Client: The target is a Sel1 repeat family protein from Reyranella soli: MGADRGDPACQSMLGLLYFRGQGVPQDYVLAHKWLNLAASAAEPDAVGWRDQIASMMTSQQIAEAQRLARDWKPK

The starting design is a minibinder: SEEAERRIAFRITHALLTILMNRYFDLLSRKAAAEEEDEEINAELAEIEAALNVVLDKAVEFLRPEIEEEQEEAAEENQ

The predicted pose of the binder on its target:
């Protein structure tokens, strides 16, 4: 397949899948993680989506999502 | 070729998701700002959510290997 988890388009789409619970159990922490990674790779819309989803999360959930994004390493 | 067609379909899927998600959040913001229920906002939200379901199913198809890889790694880290 032409996509991978280091691809910003793939990262934003993963985040949206977790946000909606499509194909995966809904998980705002993982949604935020993947949108944060996409935003760092200059997917311009990912910033706004990440922030919109963050408004639905606790500060503890946001901190965990930020840690997961920081610790994630492409293979 | 089949590979070129899949790459185009992936880019179209991503573009459609971008348009739909931007509209979805815009409608949610407008709904939250409205003092009364707005039938036109609710109807468009329903249409956008239906379209999102279709397009997100295509996204799952493209990303299934990546989803499986992530879930396998999470399971291994909990050992």

How does it sit?

Consultant: Its first helix lays Phe10, Met21 and Phe25 along a largely nonpolar target surface that includes Met13, Leu16, Phe19 and Trp49. Its second covers the target's Leu14 and Leu17, with polar contacts on either side. All structures and outcomes here are computed, not measured, and may be mistaken.

Client: Are phenylalanine in place of the binder's Met21, histidine in place of Asn22 and leucine in place of Val60 likely to make it stickier?

Consultant: No, likely unchanged, so the start remains the running best. Phe21 keeps methionine's nonpolar partners and reaches the target's Arg20, perhaps offsetting the hydrogen bonds His22 loses to the target's Asp45 and Trp49.

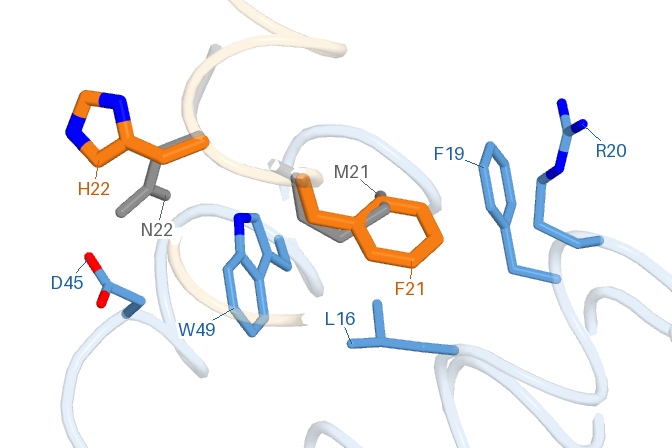
Phe21 and His22 near the target's Phe19, Asp45 and Trp49, with old side chains gray, new ones orange and target residues blue. Each close-up shows one of several predicted models, with close polar atoms joined by dashes; the text goes by what most predictions agree on, which may be fewer bonds.

Client: True or false: lysine in place of Thr18, with tyrosine in place of both Ala59 and Glu69, would cost binding.

Consultant: True, binding is predicted to fall. Lys18 gains a salt bridge to the target's Asp45 but leaves its Trp49, while Tyr69 gives up a bridge to its Arg5. Binder His14 also loses packing, so the cause is uncertain.

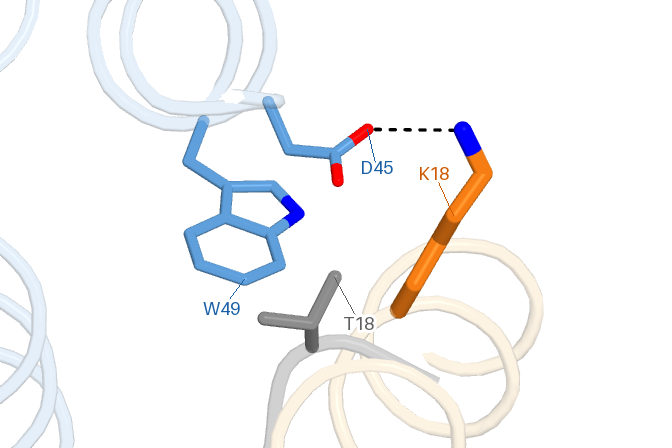
Lysine in place of Thr18, with the target's Asp45 and Trp49.

Client: Where does the variant with isoleucine in place of Met21, glycine in place of Phe25 and tryptophan in place of Glu49 stand?

Consultant: Far behind the running best, as modelled. Ile21 keeps only the target's Trp49, and Gly25, lacking a side chain, abandons its Phe19, Trp49 and Gln52. Uncovering that patch probably outweighs the new tryptophan's contact with the target's Arg20.

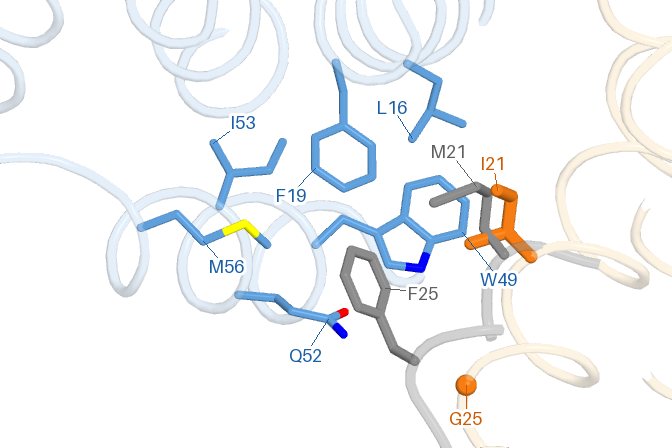
Ile21 and Gly25 opposite the target's Leu16, Phe19 and Trp49.

Client: Are methionine in place of Phe10, glycine in place of Ala59 and glutamate in place of Leu63 predicted to bind better?

Consultant: No, predicted comparable, and they are set aside. Met10 still covers the target's Cys10 and Met13. Glu63, despite its charge, still lies against the target's Leu14 and Leu17, perhaps through its carbon stem.

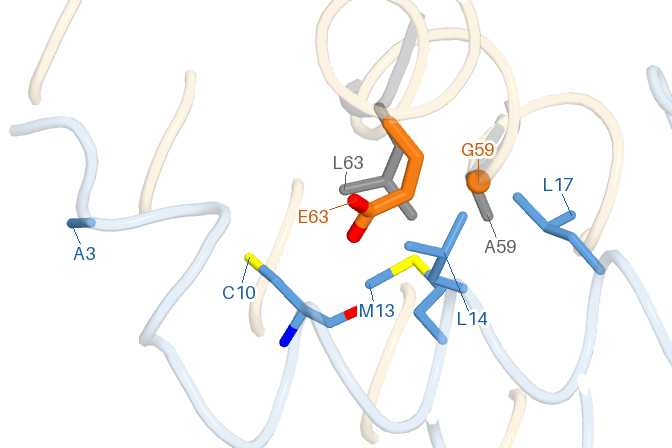
Glu63 and Gly59 near the target's Cys10, Met13 and Leu17.

Client: Are aspartate in place of Asn53, valine in place of Ile67 and arginine in place of Glu69 likely to make it stickier?

Consultant: Yes, likely stickier, and this becomes the running best. Asp53 adds a salt bridge to the target's Arg20, Arg69 pairs with the target's Asp4 instead of Arg5, and Val67 keeps isoleucine's contact. Charge matching plausibly helps, though no mutation is isolated.

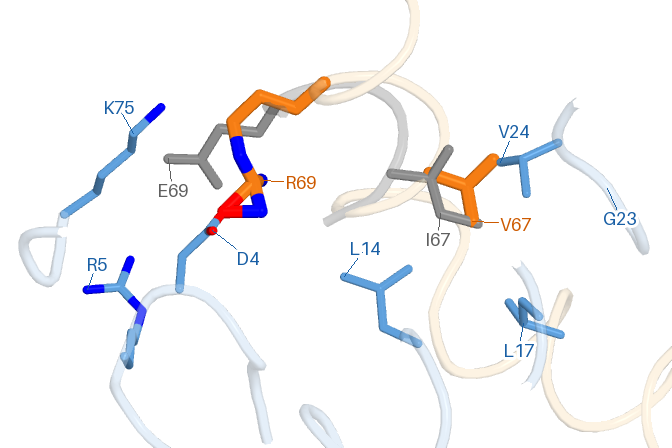
Val67 and Arg69 with the target's Asp4, Arg5 and Val24.

Client: True or false: aspartate in place of Phe10, histidine in place of Tyr24 and lysine in place of Ala59 would cost binding.

Consultant: True, with a large predicted loss. His24 still meets the target's Phe19, but Asp10 lets go of its Ala9, Cys10 and Met13, and Lys59 finds no partner. A short, charged side chain seems ill suited to phenylalanine's greasy site.

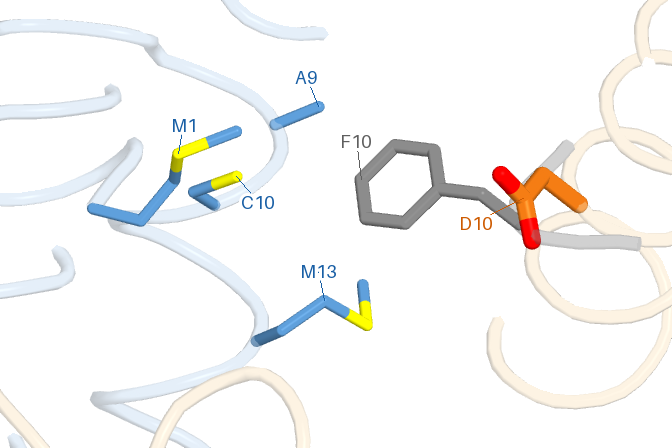
Aspartate in place of Phe10, opposite the target's Ala9, Cys10 and Met13.

Client: Where do asparagine in place of Thr13, glutamate in place of Leu63 and leucine in place of Arg69 leave the binder?

Consultant: Far behind, by prediction. Glu63 loses the target's Leu14, Leu69 cannot bridge to its Asp4, and binder Glu49 parts from its Arg20. Since Glu63 appeared in a comparable variant earlier, it cannot simply take the blame.

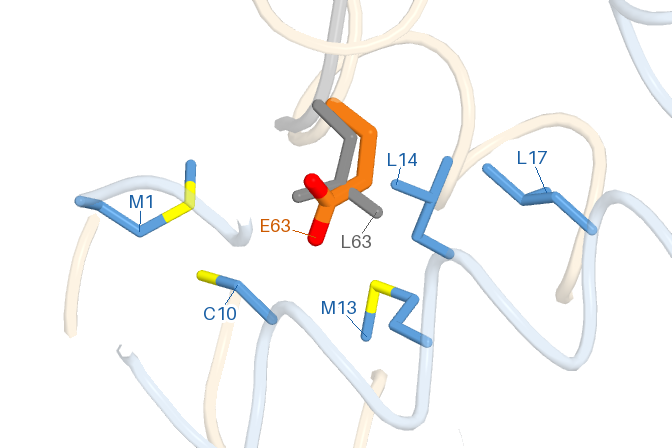
Glutamate in place of Leu63, with the target's Met13, Leu14 and Leu17.

Client: Is the variant with glutamine in place of Met21, alanine in place of Asn22 and tyrosine in place of Leu63 the better binder?

Consultant: No, predicted far worse. Tyr63 keeps leucine's partners and adds a hydrogen bond, but polar Gln21 loses the target's Phe19 and Ala22 loses its Asp45 and Trp49. The weakened first helix may be responsible.

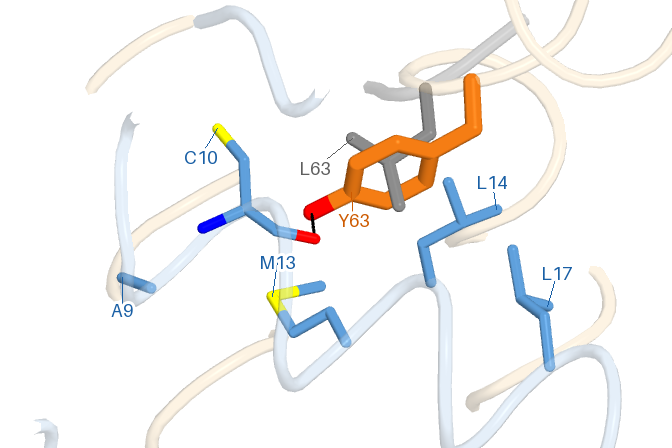
Tyrosine in place of Leu63, beside the target's Cys10, Met13 and Leu14.

Client: Are leucine in place of Thr18, tyrosine in place of Asn22 and valine in place of Leu63 likely to make it stickier?

Consultant: No, likely unchanged, so the running best stays. Tyr22 drops asparagine's hydrogen bonds, and the smaller Val63 retains only the target's Cys10 and Leu14. Leu18, resting on the target's Asp45 and Trp49, may compensate.

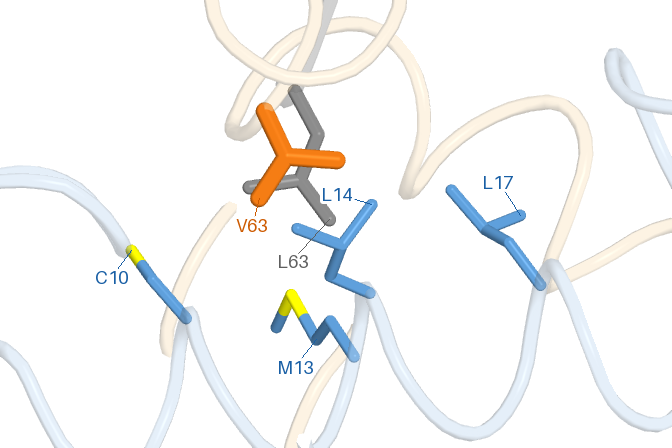
Valine in place of Leu63, near the target's Cys10 and Leu14.

Client: True or false: phenylalanine in place of both Tyr24 and Leu56, with lysine in place of Arg69, would cost binding.

Consultant: False; binding is predicted to hold, without gain. Both phenylalanines keep their predecessors' partners. Lys69 loses the bridge to the target's Asp4, suggesting that pairing is dispensable here.

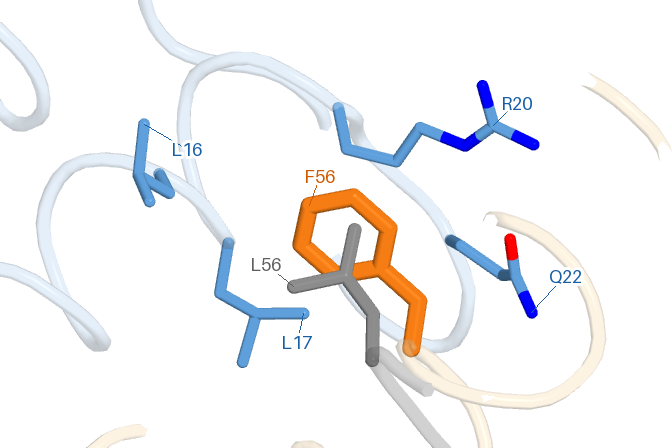
Phenylalanine in place of Leu56, among the target's Leu16, Leu17, Arg20 and Gln22.

Client: Where does the variant with proline in place of Met21, arginine in place of Phe25 and methionine in place of Phe62 stand?

Consultant: Far behind in the predictions. Pro21 loses the target's Leu16, Phe19 and Trp49, and proline may also distort the helix. Arg25 only grazes the surface phenylalanine covered, while position 62 stays out of contact.

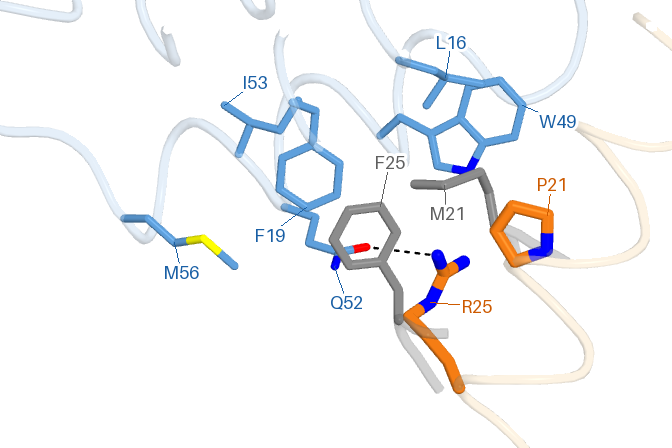
Pro21 and Arg25 opposite the target's Leu16, Phe19 and Trp49.

Client: Are asparagine in place of both Ser29 and Glu49, with aspartate in place of Glu66, predicted to bind better?

Consultant: Yes, predicted better, and all are carried forward. Asn49 trades a salt bridge for a hydrogen bond to the target's Arg20, and Asn29 brushes its Gln52. The shorter Asp66 nestles against the target's Gly2 and Ala3 and adds a backbone hydrogen bond to Asp4, a fit that may outweigh their like charges.

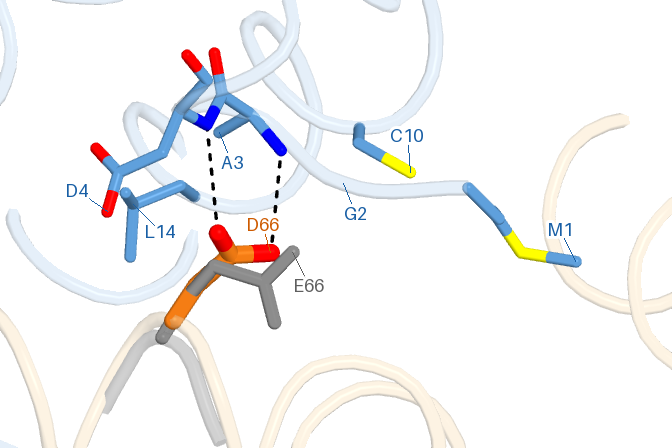
Aspartate in place of Glu66, beside the target's Gly2, Ala3 and Asp4.

Client: Are aspartate in place of both Asn22 and Glu70, with valine in place of Leu28, likely to make it stickier?

Consultant: No, likely less sticky. Asp22 puts negative charge beside the target's Asp45. Asp70 keeps the target's Tyr18 but falls short of its Leu14 and Trp34. Repulsion and lost reach could both contribute.

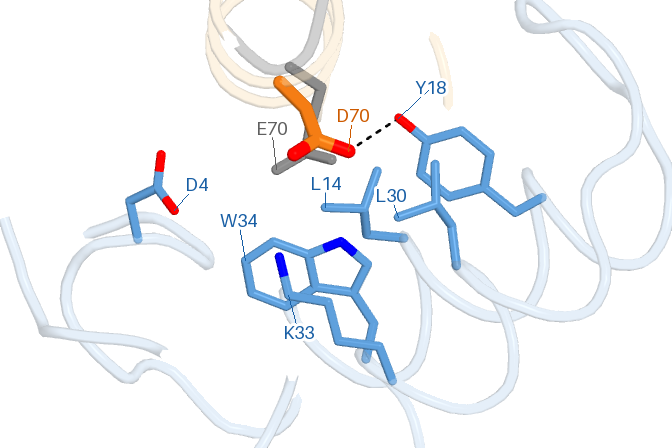
Aspartate in place of Glu70, with the target's Leu14, Tyr18 and Trp34.

Client: True or false: isoleucine in place of Thr13, glutamine in place of Leu56 and tryptophan in place of Arg69 would cost binding.

Consultant: True, a loss is expected. Gln56 gains hydrogen bonds but sets a polar group by the target's Leu17, and neighboring binder Val60 loses packing, which may explain it. Trp69 exchanges the target's Asp4 for Lys75.

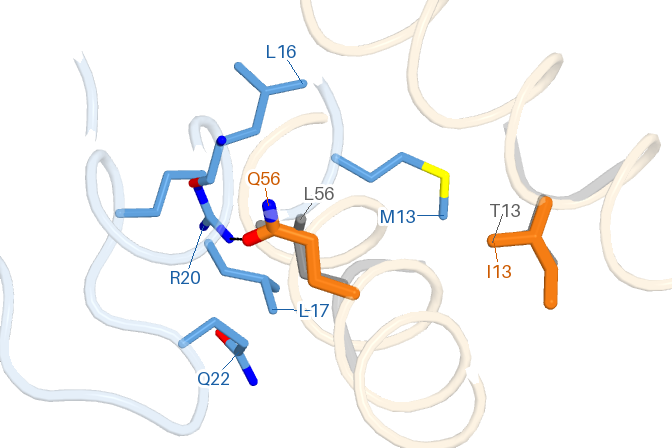
Gln56 and Ile13 near the target's Met13, Leu17 and Arg20.

Client: Where do aspartate in place of Asn29, proline in place of Glu37 and arginine in place of Glu72 leave the binder?

Consultant: Level with the running best, as computed, so they are dropped. Asp29 gains a hydrogen bond to the target's Gln52, apparently worth little at this edge. Pro37, in the loop, and Arg72 make no lasting target contact.

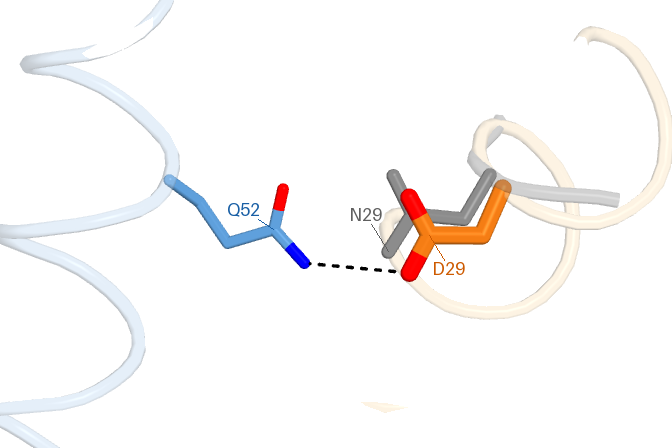
Aspartate in place of Asn29, with the target's Gln52.

Client: Is the variant with valine in place of Ala59, leucine in place of Gln71 and tyrosine in place of Glu76 the better binder?

Consultant: Yes, predicted better, making it the running best. Val59 rests on the target's Met13 and Leu17, which alanine hardly reached. Leu71 takes over the target's Val24 from binder Val67, while Tyr76 stays clear. Better nonpolar filling is a plausible reason.

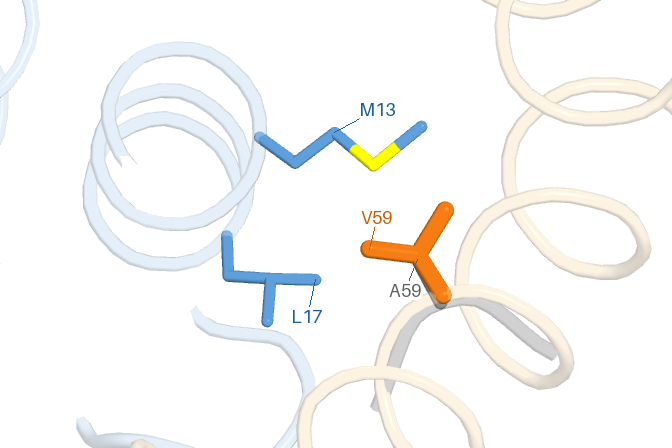
Valine in place of Ala59, against the target's Met13 and Leu17.

Client: Which design is best overall?

Consultant: That one, predicted to bind far better than the start, with a confidently modelled interface: SEEAERRIAFRITHALLTILMNRYFDLLNRKAAAEEEDEEINAELAEINAALDVVLDKVVEFLRPDVERELEEAAYENQ

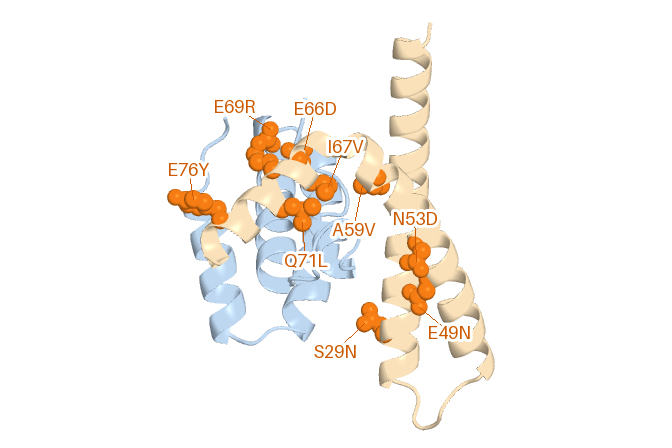
The final complex, target pale blue and binder pale orange, with side chains that differ from the start as orange spheres.

Client: What does this target want from a binder?

Consultant: The predictions favor large nonpolar side chains at binder positions 10, 21 and 25, covering the target's Met13, Leu16, Phe19 and Trp49. They also favor nonpolar residues at 56, 59 and 71, with some latitude at 63.

Around that core, they favor Asn49 and Asp53 facing the target's Arg20, Asp66 against the backbone near its Ala3, and Glu70 reaching its Tyr18 and Trp34. Arg69 accompanies a predicted gain but seems replaceable by lysine.

They disfavor variants with aspartate at 10, glutamine or proline at 21, glycine or arginine at 25, glutamine at 56, or an acid at 22 beside the target's Asp45. Because the mutations come in groups, each single preference remains an inference.